The target was methylated-DNA--[protein]-cysteine S-methyltransferase from Gammaproteobacteria incertae sedis.

Target sequence: MSAHSNYQAIIASPLGPLGIVSRNEALCRIDFLPEDTALSPPADAAARRAAAQLRRYFGEPGWSFSLPLRPAGTPFQQSVWRQLQQIPAGQTRSYGHIARALDSGPRAVGNACRANPLPIVIPCHRVVAANGPGGYAGRTEGRNMEIKRWLLAHEGIAP

Starting minibinder, 63 residues: MTDDERRNWERIRLHPELAREIMRALSRAFAGVTGDEADLEFDREFARLMREVNRMLARRFPR

Modelled complex:
Amino acid sequence: MSAHSNYQAIIASPLGPLGIVSRNEALCRIDFLPEDTALSPPADAAARRAAAQLRRYFGEPGWSFSLPLRPAGTPFQQSVWRQLQQIPAGQTRSYGHIARALDSGPRAVGNACRANPLPIVIPCHRVVAANGPGGYAGRTEGRNMEIKRWLLAHEGIAP
Amino acid sequence: MTDDERRNWERIRLHPELAREIMRALSRAFAGVTGDEADLEFDREFARLMREVNRMLARRFPR
Repeated sequence: MSAHSNYQAIIASPLGPLGIVSRNEALCRIDFLPEDTALSPPADAAARRAAAQLRRYFGEPGWSFSLPLRPAGTPFQQSVWRQLQQIPAGQTRSYGHIARALDSGPRAVGNACRANPLPIVIPCHRVVAANGPGGYAGRTEGRNMEIKRWLLAHEGIAP
Repeated sequence: MTDDERRNWERIRLHPELAREIMRALSRAFAGVTGDEADLEFDREFARLMREVNRMLARRFPR
């Protein structure tokens, strides 16, 4: 019942403050928050584990997350997000590659990537257009594109 | 996005390697230190160091 009511942690990161939502011992959402957001320590064990592993990832770009996840989404969105989790740090896949694996199209995959509630941990930044790291299914988002380029560079993938 | 937010993101975007080194250094400094106060101190120190490094790099590599 605080002004920050839905975050079980707000941690510092190279991408600014990150709001962590956990429920029932699983990680549900990560939000990129404004730079002046007040930081707060983890309120439960799931948020504490997520904070610790995010810090490991920012120090070691090859770190593999091992966290219980409960992202809300449609069955199709869930299937895309599971495909994303199979992409190792330092590698990318095209939207078309993911779409073929799911018998779908690249625009539908792009929309599911945009809807990802757990950026970084579910690595939507590792899905790229065939001609570069570009936007999502023919669309470019300024802030989201900057975050994506940062994460790829952090993992050793040239822009 | 405001002009200030864009400038902040540009500074952060330019330095993944430095951010990584700051994170590694603080993780070593806080090794074995746990609890709410330690978590908060870690986060405050990280944010402070990122601001300082970004400020120094902005002077060295002006636009």

All structures and effects on binding described here were predicted by computation, not measured at the bench.

The first variant combined Arg24→Lys and Phe46→Gln, and predicted affinity fell sharply. In the starting binder, Arg24 on helix 1 touched target Gly59, while Phe46 on helix 2 lay across target Ala12, Ser13 and Pro14. The variant could not be placed reliably on the target. Trading an aromatic ring for a polar amide was the more drastic change and the likelier cause. The starting sequence remained the working design.

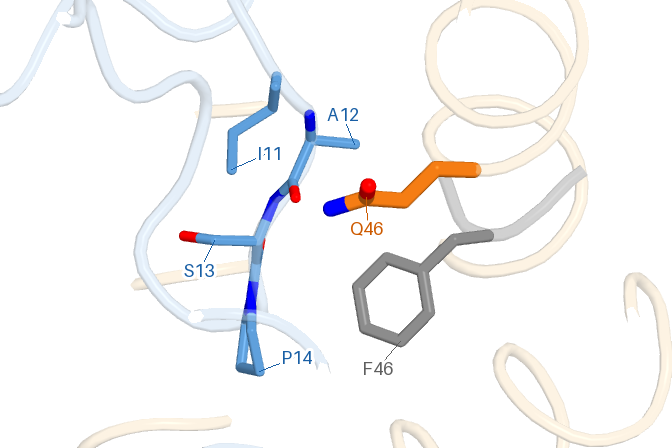
Phe46→Gln near target Ile11 to Pro14, with the variant superposed on the earlier pose, the old side chain in gray, the new one in orange and target residues in blue. Throughout, dashed lines are the polar contacts of just the one model drawn; only those that persist from model to model count as bonds in the text.

Arg24→Ile with Asp36→Ile was predicted to destabilize the complex. Ile24 still met target Gly59, and Ile36 on helix 2 still rested against target Pro41, but the salt bridge from Asp36 to target Arg48 was gone. A hydrocarbon side chain cannot replace that charge pairing, which may explain part of the loss.

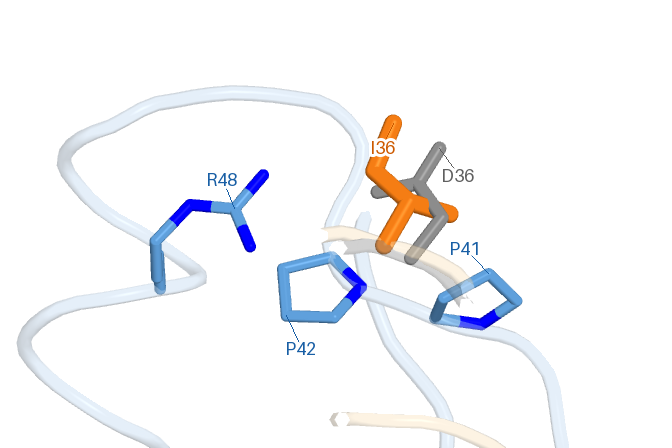
Asp36→Ile beside target Pro41, Pro42 and Arg48.

With Arg13→Leu and Met23→Glu, both on helix 1, predicted affinity fell steeply. Arg13 had paired with target Glu146 and leaned on target Trp150, and Met23 had nestled against target Arg55, Phe58 and Gly59. No trustworthy pose emerged. Removing the salt bridge could have hurt, as could forcing a carboxylate into a spot that had held a nonpolar side chain.

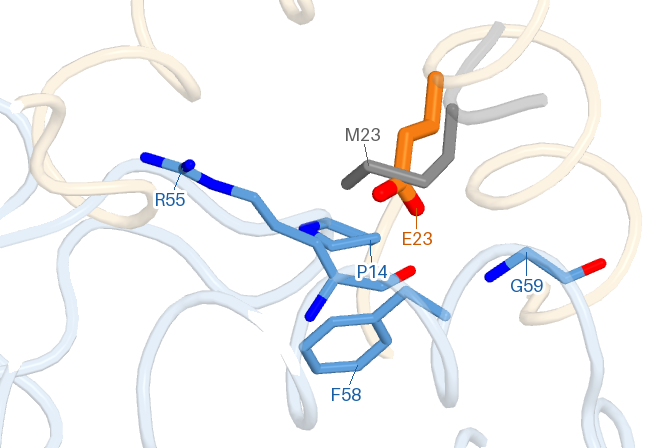
Met23→Glu, overlaid on the earlier pose, with target Pro14, Arg55, Phe58 and Gly59.

Trp9→Glu and Phe46→Ile together lowered predicted affinity. Trp9 on helix 1 had touched target Leu15 and Ile147, whereas Glu9 found no lasting partner. Ile46 kept target Ala12 and Ser13 but no longer reached Pro14. Elsewhere, binder Met23 lost target Gly59, while binder Arg11 picked up target Glu146 and binder Ile12 met target Arg143 and Ile147. These gains apparently did not make up for the missing aromatic rings.

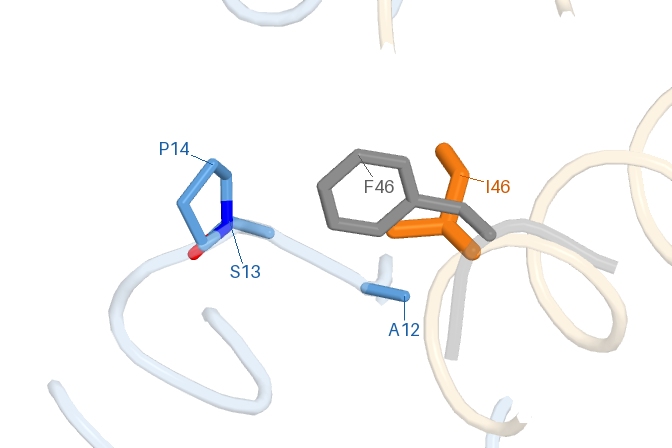
Phe46→Ile next to target Ala12, Ser13 and Pro14.

The pair Ile12→Val and Phe42→Gly was predicted to destabilize the complex severely. Ile12 on helix 1 had hydrogen-bonded to target Trp150 through its backbone, which valine could in principle also do. Phe42 on helix 2 had lain against target Arg55. The variant's placement was uncertain, but glycine was the stronger suspect, since it removes the whole side chain and tends to loosen a helix.

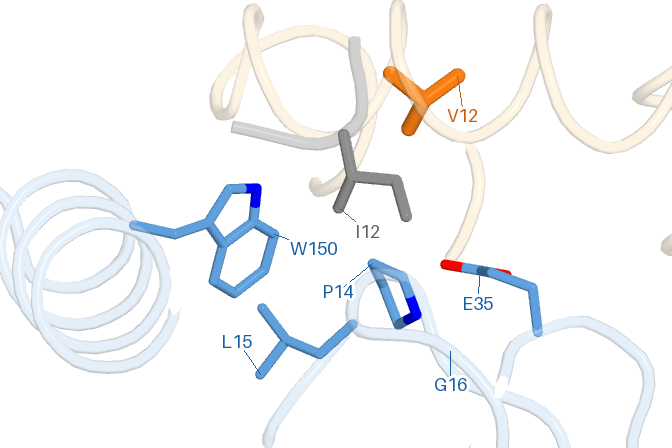
Ile12→Val, shown with target Pro14, Leu15, Gly16, Glu35 and Trp150.

Next came Trp9→Leu with Phe42→Tyr, and predicted affinity fell a long way. Leu9 did not hold the tryptophan's contacts with target Leu15 and Ile147, while Tyr42 stayed on target Arg55. Binder Ala19 gained target Trp150, and binder Arg24 hydrogen-bonded to the backbone of target Gly59, a residue that binder Met23 no longer touched. Losing the broad indole ring may again have mattered, although the contacts did not explain so large a fall.

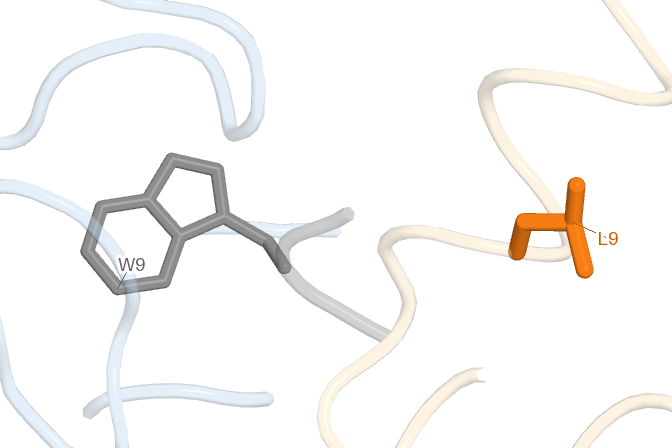
Trp9→Leu, with the old binder superposed on the new pose and no target residue near enough to draw.

Ser27→Leu with Arg44→Glu raised predicted affinity. Ser27 on helix 1 had made no persistent contact, but leucine reached target Arg55 and Arg56, whose long aliphatic stems can offer a nonpolar surface. Position 44 on helix 2 only grazed target Leu39 before and after. The new packing was a plausible source of the gain, though the charge reversal could also have contributed. This variant became the working design.

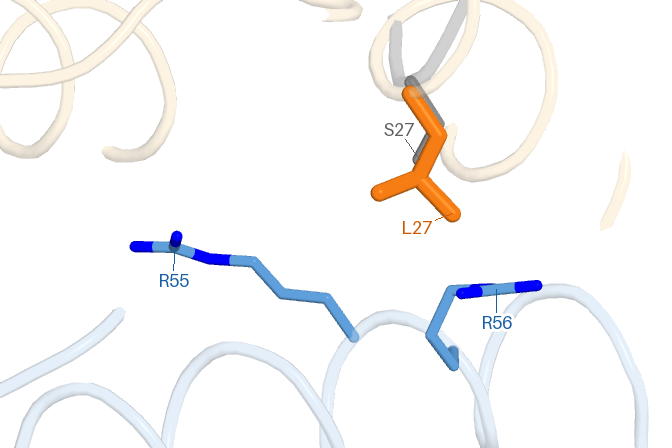
Ser27→Leu alongside target Arg55 and Arg56.

On that background, Ala19→Thr and Arg20→Asn in helix 1 were predicted to destabilize the complex greatly. Thr19 kept target Pro14 and added Trp150. Arg20 had stretched along target Gly59, Pro61 and His154, hydrogen-bonding to both the backbone and the side chain of the histidine. Asn20 retained only the side-chain bond, so its shorter reach was the probable problem.

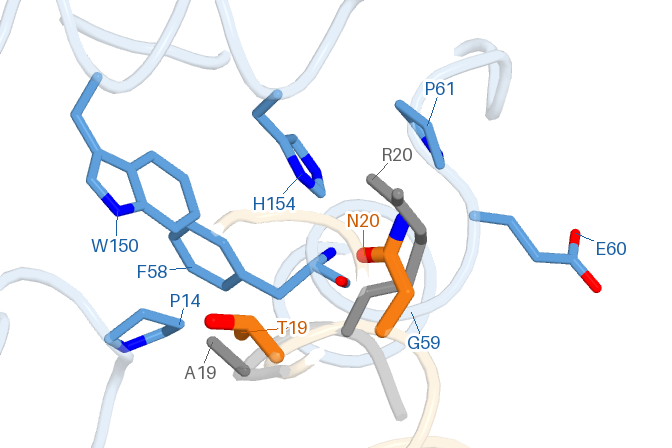
Arg20→Asn and Ala19→Thr among target Pro14, Gly59, Pro61, Trp150 and His154.

Predicted affinity fell heavily with Pro16→Ile and Asp39→Phe. Pro16 on helix 1 had fitted against target Trp150, Ala153 and His154. Asp39 on helix 2 had touched target Pro42 and formed salt bridges with target Arg48 and Arg55. The variant had no dependable pose, leaving crowding at position 16 and the loss of charge at position 39 as reasonable guesses.

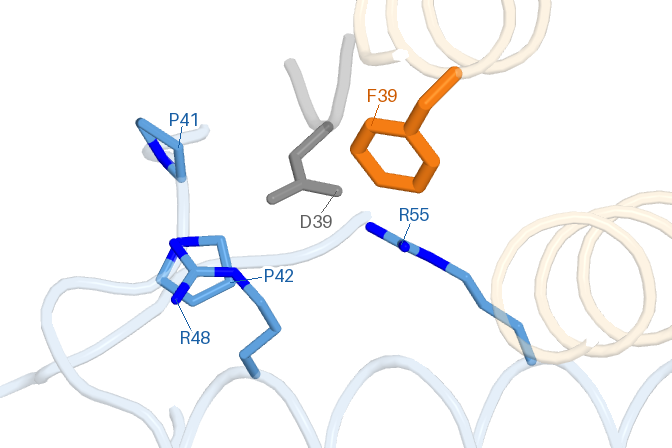
Asp39→Phe, mapped onto the earlier pose, with target Pro41, Pro42, Arg48 and Arg55.

Ala19→Met together with Met50→Arg was predicted to stabilize the complex. Both original residues had touched only target Pro14. Met19 now spanned target Pro14 and Trp150. Arg50 on helix 2 kept its contact with the proline, hydrogen-bonded to the backbone of target Ser13 and Pro14, and formed a salt bridge with target Glu35. Arginine seemed to suit this site because its stem can pack like methionine while its tip serves nearby oxygens. Both replacements entered the working design.

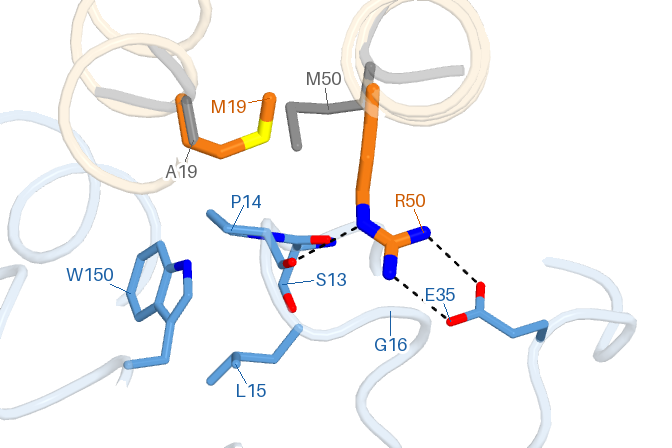
Met50→Arg and Ala19→Met with target Ser13 to Gly16, Glu35 and Trp150.

When His15→Trp was combined with Arg50→Val, predicted affinity fell. His15 on helix 1 had both touched and hydrogen-bonded to target Trp150, and the new tryptophan preserved only the packing. Val50, short and nonpolar, lost the arginine's hold on target Ser13, Pro14 and Glu35. Polar interactions disappeared at both sites, so either could have been responsible.

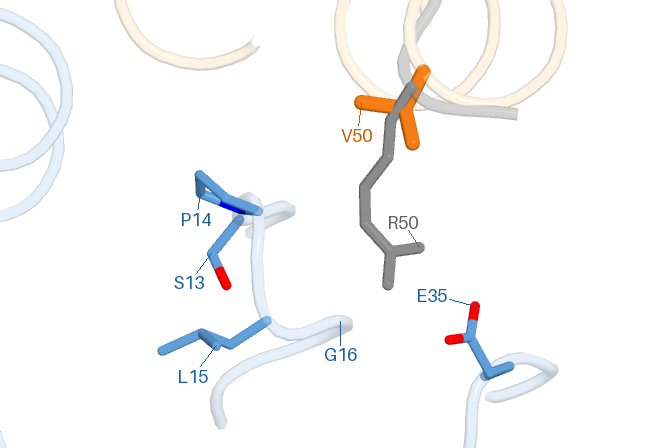
Arg50→Val near target Ser13 to Gly16 and Glu35.

The helix 2 replacements Phe42→Asp and Glu44→Leu were predicted to destabilize the complex strongly. Phe42 had rested on target Arg55, whereas Glu44 had merely brushed target Leu39. One might expect aspartate to pair with the arginine, but no credible pose was found. As with glycine earlier, the result suggested that position 42 needed bulk, whether for the interface or for the binder's own fold.

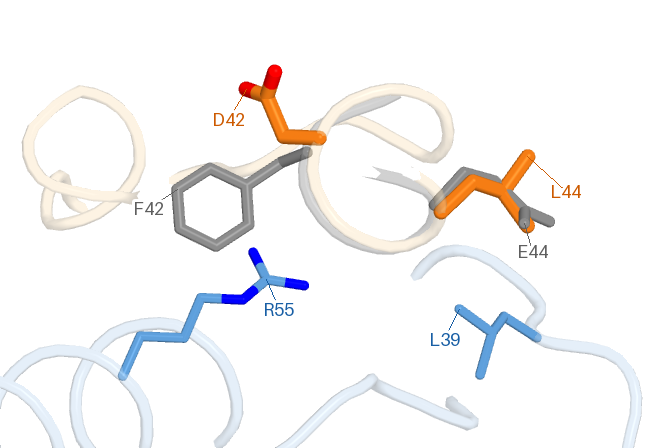
Phe42→Asp and Glu44→Leu with target Leu39 and Arg55.

Predicted affinity rose with Pro16→Ala and Glu17→Arg. Ala16 stayed against target Trp150 and His154 but gave up Ala153, and position 17 had no stable contact in either form. The gains appeared nearer the binder's N-terminus: Met1 met target Pro159, Trp9 met target Arg149, and Arg11 formed a salt bridge with target Glu146. Exchanging proline for helix-friendly alanine may have let helix 1 settle differently, though an effect of the new charge could not be excluded. Both replacements were carried into the working design.

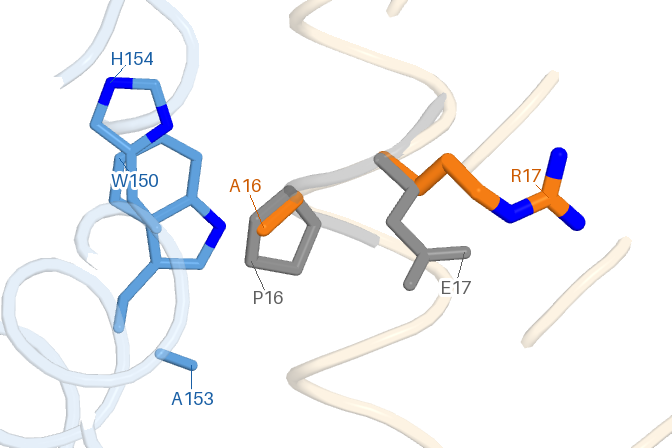
Pro16→Ala and Glu17→Arg with target Trp150, Ala153 and His154.

Met19→Ser with Glu44→Arg left predicted affinity about where it was. Ser19 kept target Pro14 but lost Trp150, and binder His15 gained a contact with that proline, perhaps compensating. Position 44 still only skimmed target Leu39. This tolerance hinted that Arg50 had mattered more than Met19 when they arrived together. The working design was unchanged.

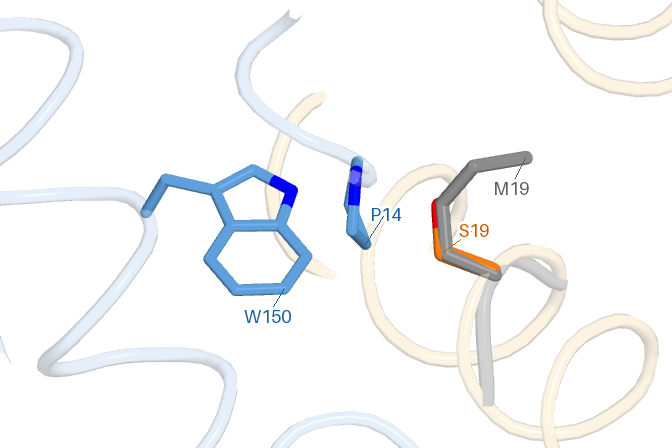
Met19→Ser beside target Pro14 and Trp150.

Arg11→Ala and Arg24→His were predicted to make little difference to the stability of the complex. Ala11 gave up the salt bridge to target Glu146. His24 lost the one that Arg24 had by then formed with target Glu60, but kept both the packing and the backbone hydrogen bond at target Gly59. Those salt bridges apparently added little, as is common where water competes for the charges. Neither replacement was kept.

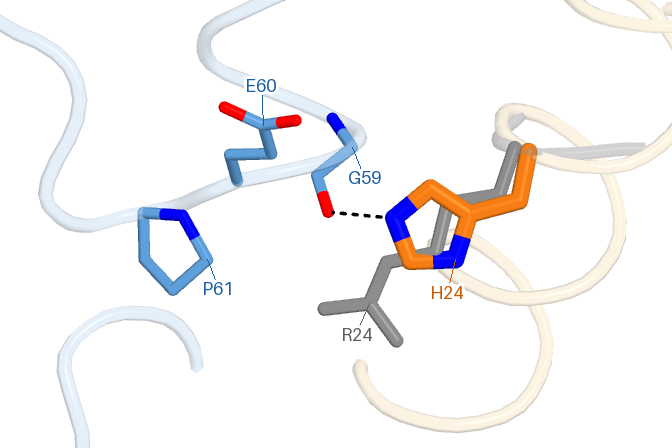
Arg24→His next to target Gly59, Glu60 and Pro61.

A variant carrying Arg11→Lys and Ala16→Leu showed a large fall in predicted affinity. Its binding mode was unresolved. Since the bridge from Arg11 to target Glu146 had just seemed dispensable, suspicion fell on position 16, where alanine had sat against target Trp150 and His154. Leucine was probably too large there, consistent with the earlier isoleucine variant.

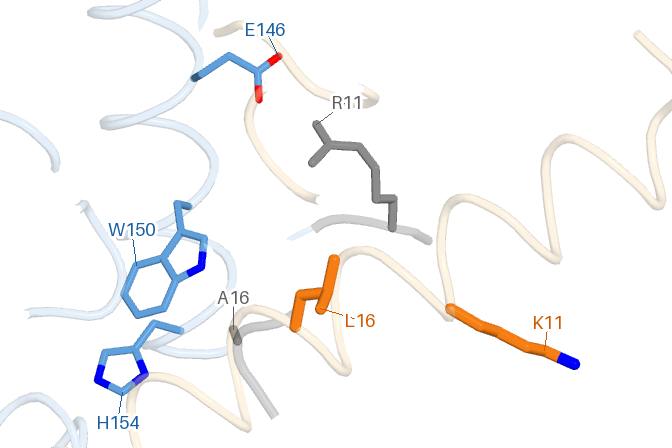
Ala16→Leu and Arg11→Lys, superposed on the earlier pose, with target Glu146, Trp150 and His154.

Arg24→Leu plus Asp39→Gly was predicted to destabilize the complex markedly. No convincing pose resulted. A leucine side chain could reproduce neither the hydrogen bond from Arg24 to the backbone of target Gly59 nor the bridge to target Glu60. Asp39 by this stage only touched target Pro42, so its earlier salt bridges were an unlikely explanation, but glycine could have cost that packing and weakened helix 2.

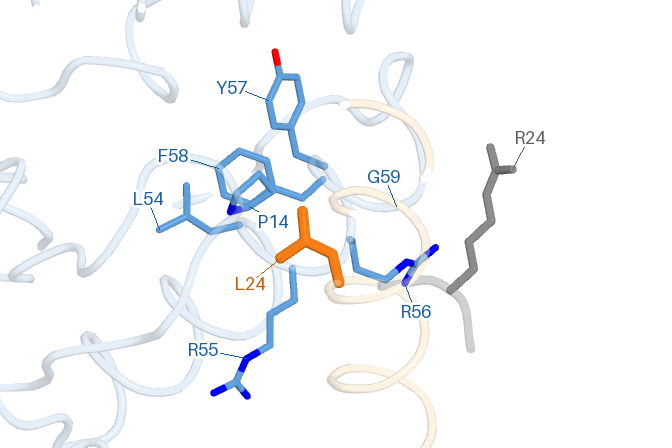
Arg24→Leu, overlaid on the earlier pose, with target Pro14 and Leu54 to Gly59.

With Met19→Ser and Leu27→Ser, predicted affinity held roughly steady. Ser19 again lost target Trp150 while binder His15 gained target Pro14. Ser27 no longer reached target Arg55, and binder Arg24 lost its bridge to target Glu60. The contacts did not explain why these losses cost so little, but Leu27 appeared dispensable in this background, whatever it had contributed earlier. The working design stayed as it was.

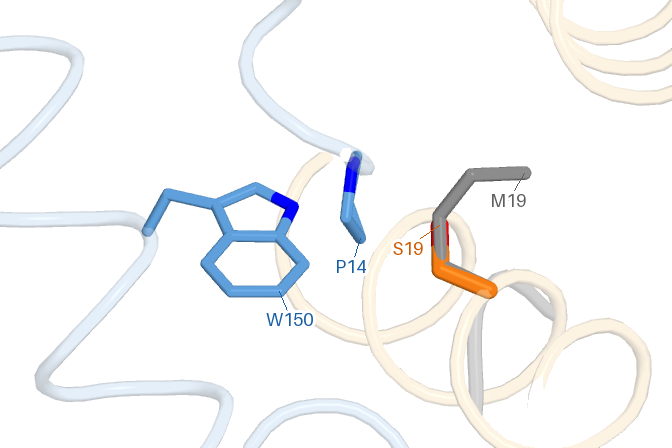
Met19→Ser, shown with target Pro14 and Trp150.

The best design overall therefore carried Pro16→Ala, Glu17→Arg, Ala19→Met, Ser27→Leu, Arg44→Glu and Met50→Arg. Its predicted affinity was far above that of the start, and its interface was modelled with confidence.

Final sequence: MTDDERRNWERIRLHARLMREIMRALLRAFAGVTGDEADLEFDEEFARLRREVNRMLARRFPR

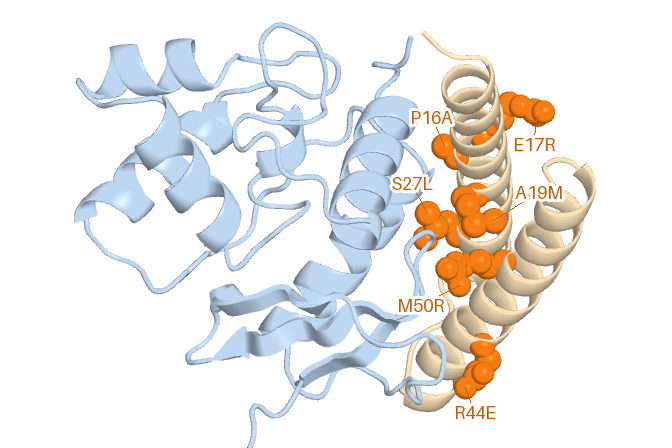
The final complex, with the target in pale blue, the binder in pale orange and the side chains that differ from the start as orange spheres.

Because replacements always came in pairs, the preferences at single positions remained inferences. On binder helix 1, the predictions favored tryptophan at position 9, which ended against target Arg149, Ala158 and Pro159, and a small residue at 16 against target Trp150 and His154. They also favored a long hydrogen-bond donor, arginine, at 20 to reach target Pro61 and His154, and nonpolar methionine at 23 against target Arg55, Phe58 and Gly59. At 24, either arginine or histidine could bond to the backbone of target Gly59.

On binder helix 2, they favored phenylalanine at 42 on target Arg55 and at 46 over target Ala12 to Pro14, aspartates at 36 and 39 beside target Pro41 and Pro42, and arginine at 50 to engage target Pro14 and Glu35. Binder Asp43 bonded to target Arg55 and the Ala12 backbone in both the starting and final designs, but was never varied.

Binder positions 11, 19, 27 and 44 looked more forgiving. The predictions argued against bulk at 16, a short side chain at 20, negative charge at 23, glycine within helix 2, and removal of the aromatic rings at 9, 42 and 46.